Designing a nanobody against a cyanobacterial DUF721 protein

How can a binder cover oily side chains while satisfying the charged and polar groups beside them? That is the problem posed by this site on a cyanobacterial DUF721 domain-containing protein, where helices and loops mix aromatic, aliphatic and acidic residues. Every structure and outcome here is computed, and none has been confirmed by experiment.

Target sequence: MTQRRAKQSQLSALGAILPQVVASLSLDERVQDMGIMNRFAELVDPVFSGWVEPRRLRLLRHKRVLDVVVANATVKTEFQFHCHQLLSQLNSRLIADGLDARFRVDDIRLQVGSLQATVG

Starting nanobody, the first lead: QVQLQESGGGLVQPGGSLRLSCAASGTIISLSILGWYRQAPGKERELVASILRAGLAKYAESVEGRFTISRDNVKNTLYLQMNSLKPEDTAMYYCRDVRTDSWGQGTQVTVSS

In silico complex, binder last:
């Protein structure tokens, strides 16, 4: 009885721990993504301030894609020219900061859209 | 190699106007994002105005409506028209070619009675 109760209690504790571990990993990813987007914002030249906003990181077919909203088509065209260099600079910064290779950003995708003042 | 030379600064009364010029060589300014920056003594350098390759301009809030950035692609020269000048506009003004991260030596603007 005691052995069975102890074994069943261990399985119940494991079942309770697994959702907590999943929640903790999800929170850690969100914190890292916010930190990565903050580093991106720091690397963007001030001439684009107020016209370019990182929105989210997504996983697409094993690629980590940074979605970036830009104010209009003119800014999109201009900023696209800088994206390759910015991506390289961002990933170099992440390496220097000691982030695991799994957090590296593979691509930047630009979309014209409404910018949010709350990040301001 | 890129060289940027500012001119047109000087002493002016409040409410007056100045036009700054930045003559560029070693670069084609129509292919660059360009900016005017200023630095007052004891303060950080700040962006005053910028112009994208397609001609879209942006201004610091403190100068919007009073300053106009423009360029002459034939003369390869960037301009800053400064109207309704205030004592707080007193600073060393610099032009920058963002593509090459090149800076001029600066021109002093002093607004005082």
């Amino acid at each position: 009885m005691t052995q069975r109760r102890a074994k069943q209690s261990q399985l119940s504790a494991l079942g309770a721990i697994l959702p907590q571990v999943v929640a903790s990993l999800s929170l850690d990813e969100r914190v890292q993504d916010m930190g990565i987007m903050n580093r991106f914002a720091e690397l963007v030249d001030p001439v684009f301030s107020g016209w370019v906003e990182p929105r989210r990181l997504r996983l697409l077919r094993h690629k980590r894609v940074l979605d970036v909203v830009v104010a209009n088509a003119t800014v999109k065209t201009e900023f696209q020219f800088h994206c390759h260099q910015l991506l390289s600079q961002l990933n170099s910064r992440l390496i220097a900061d000691g982030l695991d290779a799994r957090f590296r950003v593979d691509d930047i995708r630009l979309q014209v859209g409404s910018l949010q003042a709350t990040v301001g | 190699q890129v060289q940027l030379q500012e001119s047109g600064g000087g002493l002016v009364q409040p409410g007056g106007s100045l036009r700054l010029s930045c003559a560029a060589s070693g670069t084609i300014i129509s292919l660059s994002i360009l900016g005017w920056y200023r630095q007052a003594p004891g303060k950080e350098r700040e962006l005053v105005a910028s112009i994208l390759r397609a001609g879209l301009a942006k201004y610091a809030e403190s100068v919007e409506g009073r300053f106009t950035i423009s360029r002459d692609n034939v003369k390869n020269t960037l301009y800053l028209q400064m109207n309704s000048l205030k004592p707080e506009d007193t600073a060393m003004y610099y032009c920058r070619d963002v593509r090459t991260d090149s800076w001029g030596q600066g021109t002093q603007v002093t607004v005082s009675s």

Residues are numbered sequentially along each chain, not by an antibody scheme. Replacements are always in the nanobody, whose binding loops are CDR1, CDR2 and CDR3.

Trial 1. Problem: Do S32→G in CDR1, with A54→N and L56→D in CDR2, improve on the starting design? Solution: Yes, predicted binding improves greatly, and this variant becomes the current lead. G32 grazes target E78, where serine had no steady contact, and N54 rests on target T74, which alanine only brushed. Position 56 trades packing on target W51 and T74 for a hydrogen bond to target N72. Binder L52 shifts from target E78 to T74 and V75. The credit cannot be divided among the three replacements.

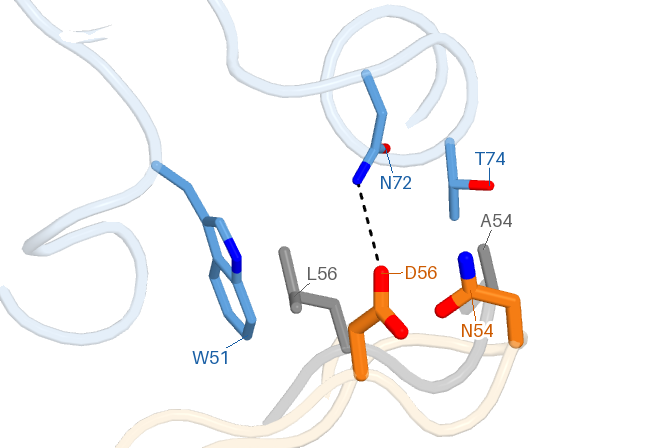
L56→D and A54→N near target W51, N72 and T74, with the old binder laid onto the new pose, old side chains gray, new ones orange and target residues blue. In every panel, a dashed line is a polar contact in that particular model; the text follows the consensus of the predictions, so the two can differ.

Trial 2. Problem: Does L34→K, in CDR1, at least match the current lead? Solution: No, it is predicted to fall far short. Leucine only grazes target V47, and the lysine variant has no reliable placement. So small a contact hardly explains the loss; perhaps leucine supports the nanobody's own fold.

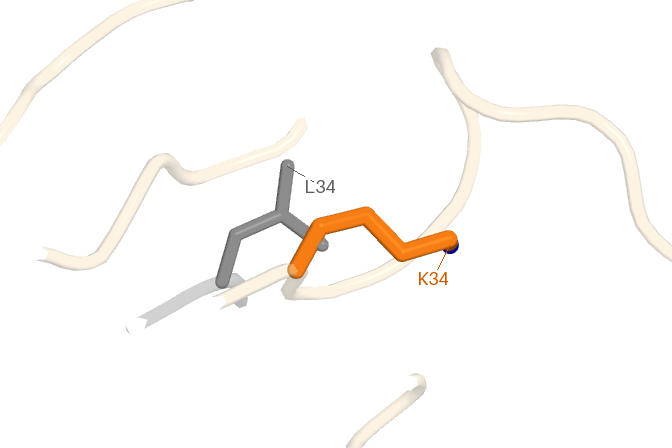
L34→K, with no target residue close enough to be drawn.

Trial 3. Problem: Would R96→I, in CDR3, help or hurt? Solution: It hurts predicted binding badly. Arginine forms a salt bridge with target D45, which isoleucine cannot do, and the variant finds no dependable pose. The charge pair probably helps anchor the binder.

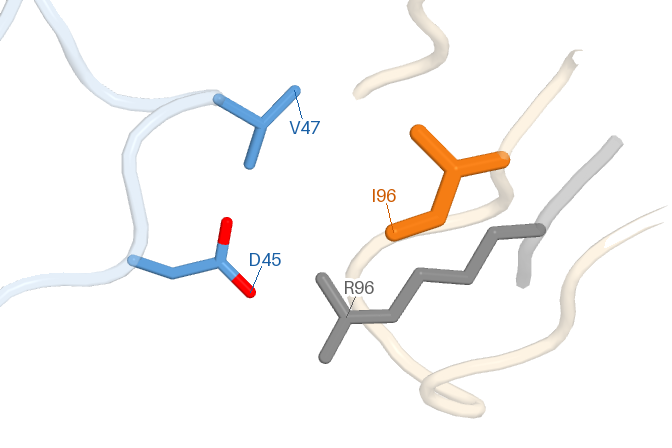
R96→I beside target D45 and V47.

Trial 4. Problem: Should I33→L, in CDR1, bind worse than the current lead? Solution: No, it should bind better, and it becomes the current lead. Both isomers lie against target V47, F48, W51 and E78, but L33 adds a hydrogen bond from its backbone to E78. Moving the branch away from the backbone may let the loop settle while keeping the hydrophobic patch covered.

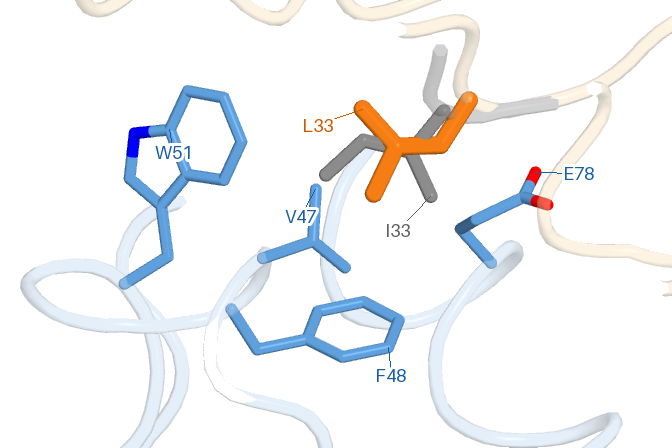
I33→L among target V47, F48, W51 and E78.

Trial 5. Problem: Does V98→D, in CDR3, disrupt association? Solution: Yes, severely, in the model. Valine sits against target V47 and F48. Aspartate keeps F48 and hydrogen-bonds to target H82, but loses V47 and brings a negative charge near target D45. Binder L33 also loses its packing on target E78. Repulsion and lost hydrophobic contact likely outweigh the new bond.

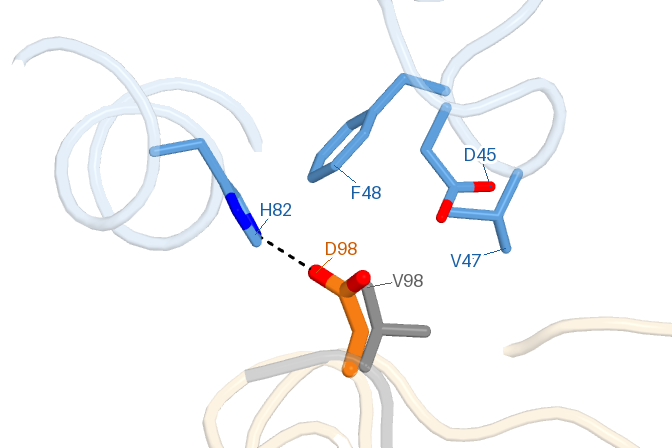
V98→D near target D45, V47, F48 and H82.

Trial 6. Problem: Do S50→Y and K58→M in CDR2, with R99→M in CDR3, make a better or a worse binder? Solution: A far worse one is predicted, with no trustworthy pose. In the current lead, S50 brushes target V47 and W51, K58 lies on target G50 and W51, and R99 pairs with target E78 while resting on F81. Two positive charges vanish as a ring arrives, so the cause is unresolved.

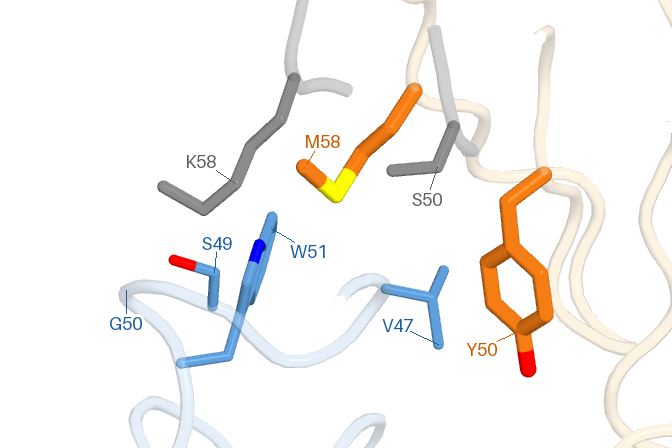
S50→Y and K58→M near target V47, S49, G50 and W51.

Trial 7. Problem: Are S50→L, R96→I and R99→W an improvement? Solution: No, they are a large predicted step backward, and the binder cannot be placed with confidence. The arginines that pair with target D45 and E78 are both gone. R96→I is very costly alone, so this says little about the other two.

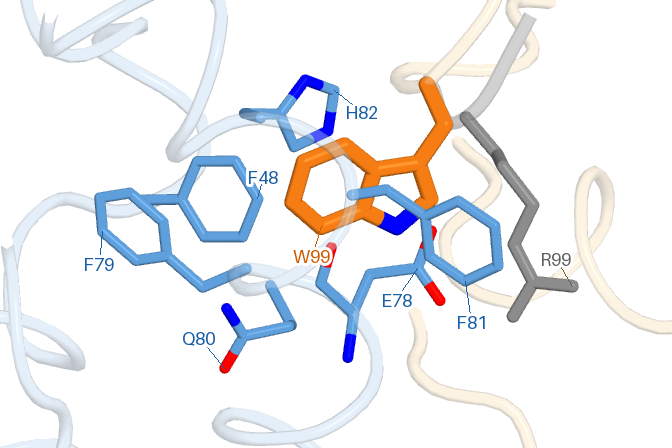
R99→W near target F48, E78, F81 and H82, with the variant laid onto the earlier design's pose.

Trial 8. Problem: Does a variant with G32→A, K58→S and R96→F keep up with the current lead? Solution: No, its predicted binding falls short. The pose changes: position 58 leaves target G50 and W51 to pack and hydrogen-bond at F81 and H82. F96 meets target T74 instead of D45, and A32 grazes target V47 instead of E78. With the whole binder moved, no single replacement can be blamed.

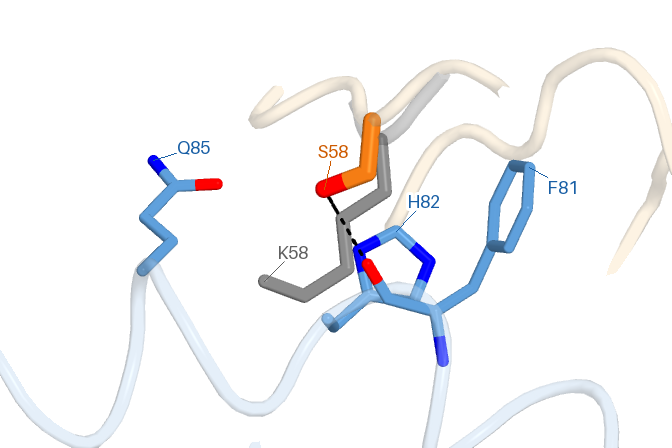
K58→S near target F81, H82 and Q85, with the old binder laid onto the new pose.

Trial 9. Problem: Would R99→G alone help or hurt? Solution: It is predicted to hurt. Glycine's backbone hydrogen-bonds to target E78, but the salt bridge and the packing on target F81 disappear. Binder L33 loses its bond to E78, and binder N54 lets go of target T74. The long side chain seems to steady contacts beyond its own.

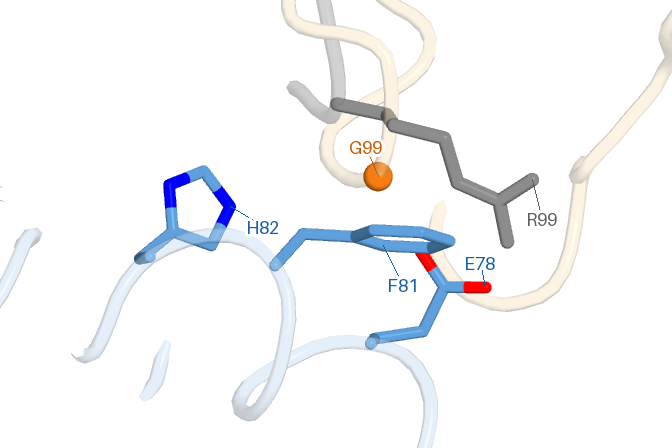
R99→G beside target E78, F81 and H82.

Trial 10. Problem: Should K58→Y bind worse than the current lead? Solution: Yes, much worse, by prediction. Lysine lies across target G50 and W51, whereas tyrosine keeps only W51. A slender, flexible, positively charged chain may suit this loop better than a rigid ring.

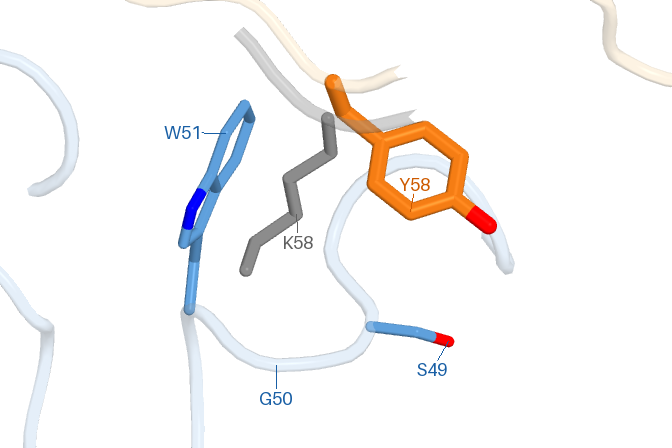
K58→Y beside target S49, G50 and W51.

Trial 11. Problem: Does R53→Y, in CDR2, disrupt association? Solution: Yes, predicted association suffers greatly. Arginine only skims target T74, and tyrosine makes no lasting contact. The contacts do not explain this, though losing a positive charge near an acidic site may matter.

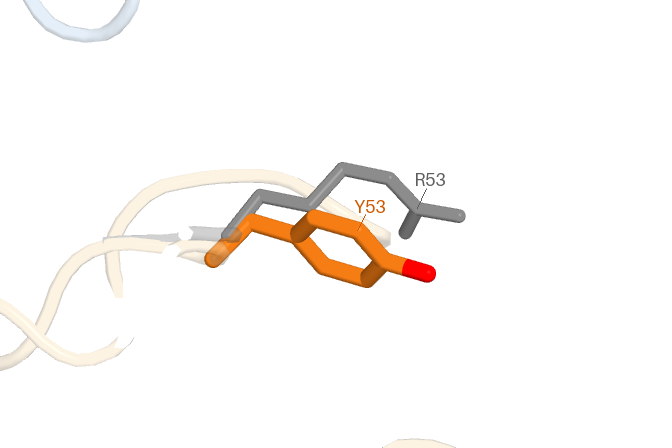
R53→Y, with no target residue close enough to be drawn.

Trial 12. Problem: Do G32→S, L52→P and K58→H make a better or a worse binder? Solution: A much worse one in the model, which settles on no reliable pose. In the current lead, CDR2 residue L52 covers target W51, T74 and V75, beside K58 on W51. Proline could distort that loop, but this trial cannot separate the three effects.

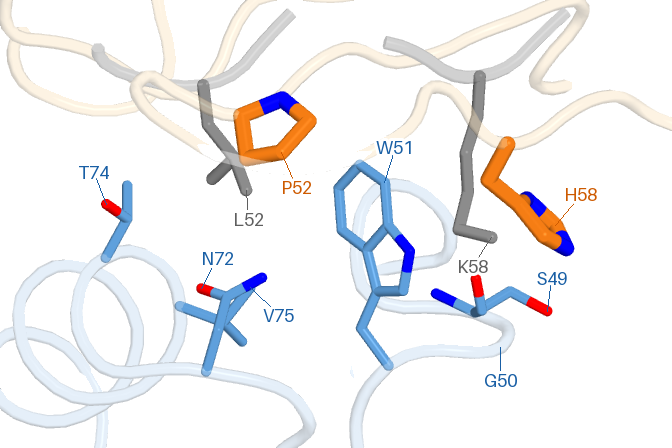
L52→P and K58→H near target G50, W51, T74 and V75.

Trial 13. Problem: Do G32→S, S50→V and L52→F improve on the current lead? Solution: No, predicted binding drops sharply. V50 presses on target V47, F52 adds target F48 and E78 to leucine's contacts, and binder R53 gains a salt bridge to E78. Yet S32 loses touch with the target, and binder L33 loses target V47, W51 and its bond to E78. New contacts may not repay the loss of established ones.

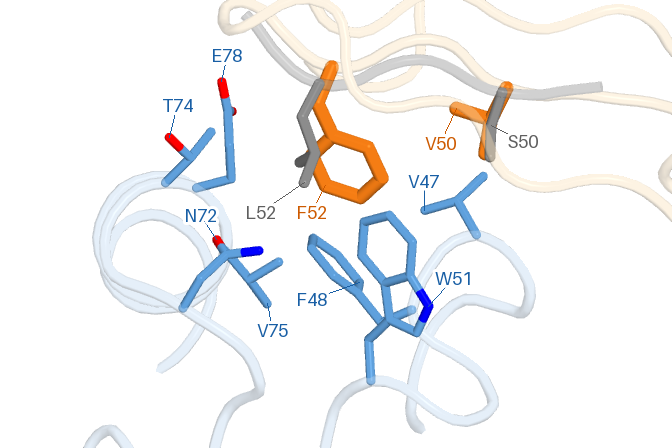
L52→F and S50→V near target V47, F48, W51, T74, V75 and E78.

Trial 14. Problem: Do L52→A, D56→S and V98→Y at least equal the current lead? Solution: No, they are predicted to fall far below it. A52 keeps target W51 but loses T74 and V75, and S56 loses the hydrogen bond to target N72. Y98 adds target D45 to valine's contacts. The thinner CDR2 contact is a plausible cause, though unproven.

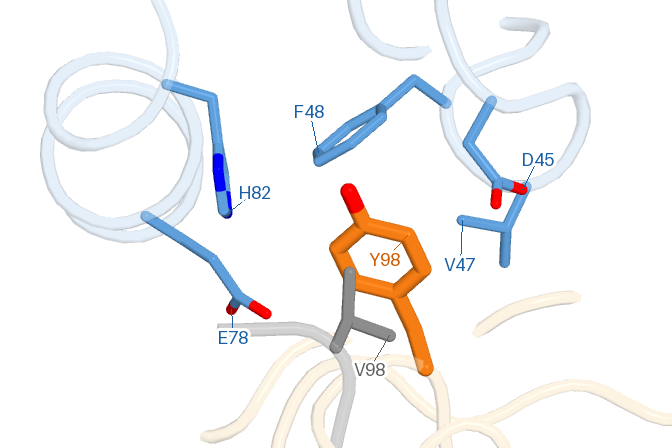
V98→Y near target D45, V47, F48, E78 and H82.

Trial 15. Problem: Would K58→F help or hurt? Solution: It hurts the modelled interaction greatly. Phenylalanine touches target S49 and W51 but gives up lysine's contact with target G50. Since tyrosine fares similarly, the ring or the missing charge is a likelier cause than tyrosine's hydroxyl.

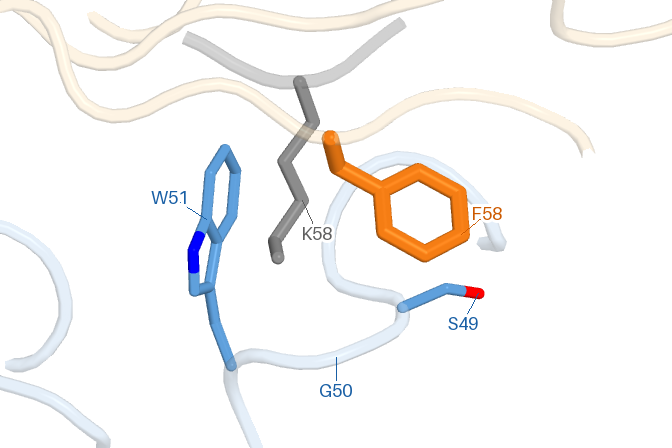
K58→F beside target S49, G50 and W51.

Trial 16. Problem: Should S50→A, N54→D and R99→K bind worse than the current lead? Solution: No, they should bind about the same, and the current lead stays. A50 grazes target V47 and W51 as serine does, and D54 keeps the hydrogen bond to target T74. K99 holds target F81 without the E78 salt bridge, while binder K58 trades target G50 for bonds to the backbone of V47 and S49. These conservative changes may be individually mild, or may offset one another.

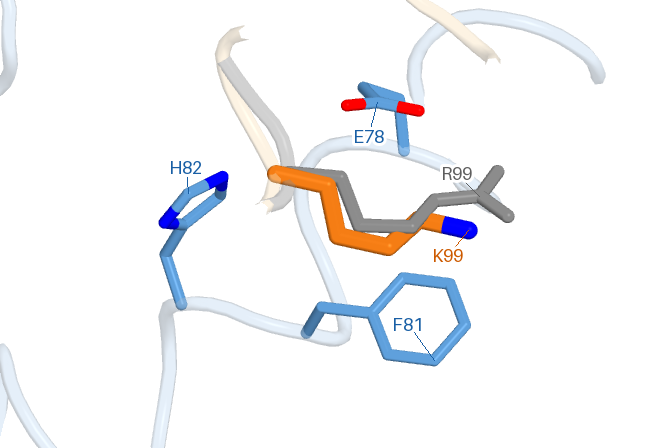
R99→K beside target E78, F81 and H82.

Trial 17. Problem: Does G32→Y disrupt association? Solution: Yes, heavily, according to the prediction. Tyrosine merely brushes target E78, as glycine does, but neighboring binder L33 loses target W51 and its backbone bond to E78. The damage appears to pass through the loop.

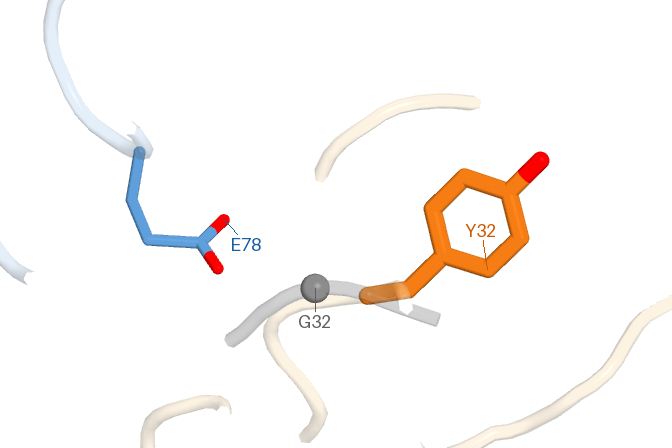
G32→Y beside target E78.

Trial 18. Problem: Does G32→S alone make a better or a worse binder? Solution: A far worse one is expected. Serine has no steady target contact, and binder L33 suffers the same losses as with tyrosine. Since small and large side chains both do this, the loop probably needs a shape that glycine permits. This replacement could also account for the outcomes of trials 12 and 13.

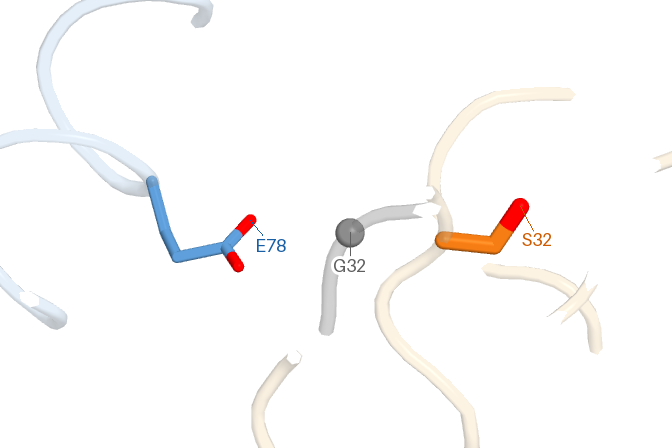
G32→S beside target E78.

Trial 19. Problem: Is S50→R an improvement on the current lead? Solution: Yes, predicted binding improves, and this becomes the current lead. Serine barely reaches target V47 and W51, while arginine packs against both and hydrogen-bonds to the target backbone at V47 and S49. Its long stem and polar tip appear to suit a spot where hydrophobic side chains border available backbone oxygens.

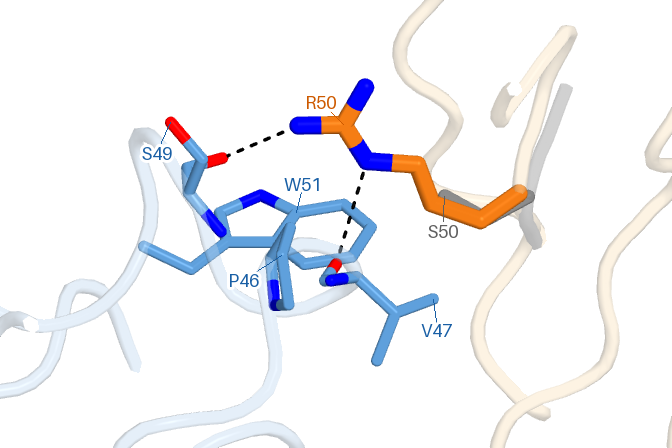
S50→R near target P46, V47, S49 and W51.

The best design overall carries S32→G, I33→L, S50→R, A54→N and L56→D. It has a confidently modelled interface and is predicted to bind far better than the start.

Final sequence: QVQLQESGGGLVQPGGSLRLSCAASGTIISLGLLGWYRQAPGKERELVARILRNGDAKYAESVEGRFTISRDNVKNTLYLQMNSLKPEDTAMYYCRDVRTDSWGQGTQVTVSS

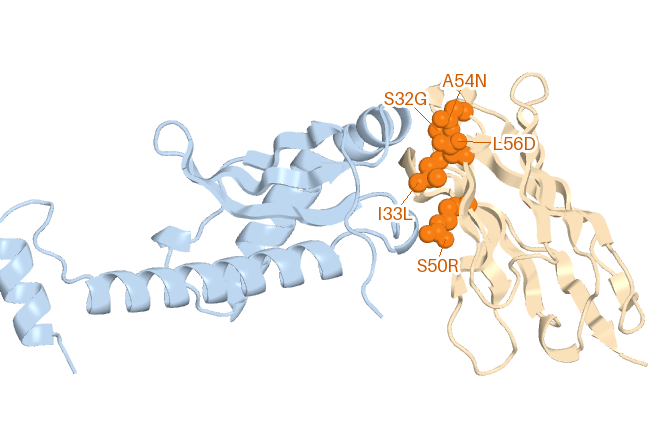
The final complex, with the target pale blue, the binder pale orange and side chains that differ from the start shown as orange spheres.

What does this target want? The predictions favor aliphatic cover for its V47, F48, W51 and V75, supplied by binder L33, L52 and V98, with glycine at binder position 32 apparently keeping L33 in place. Around that core they favor long, positive binder side chains: R96 for target D45, R50 and K58 along the target's V47 to W51 stretch, and R99, or perhaps lysine, by target E78 and F81. Short polar residues at binder positions 54 and 56 supply hydrogen bonds to target T74 and N72, though neither is tested alone.

The predictions disfavor an acid at binder position 98, aromatic rings at 58, a side chain at 32, and stripping the arginine from 96 or 99 for isoleucine or glycine, respectively. They also favor keeping binder L34 and R53, a reminder that a residue can matter while making almost no contact with the target.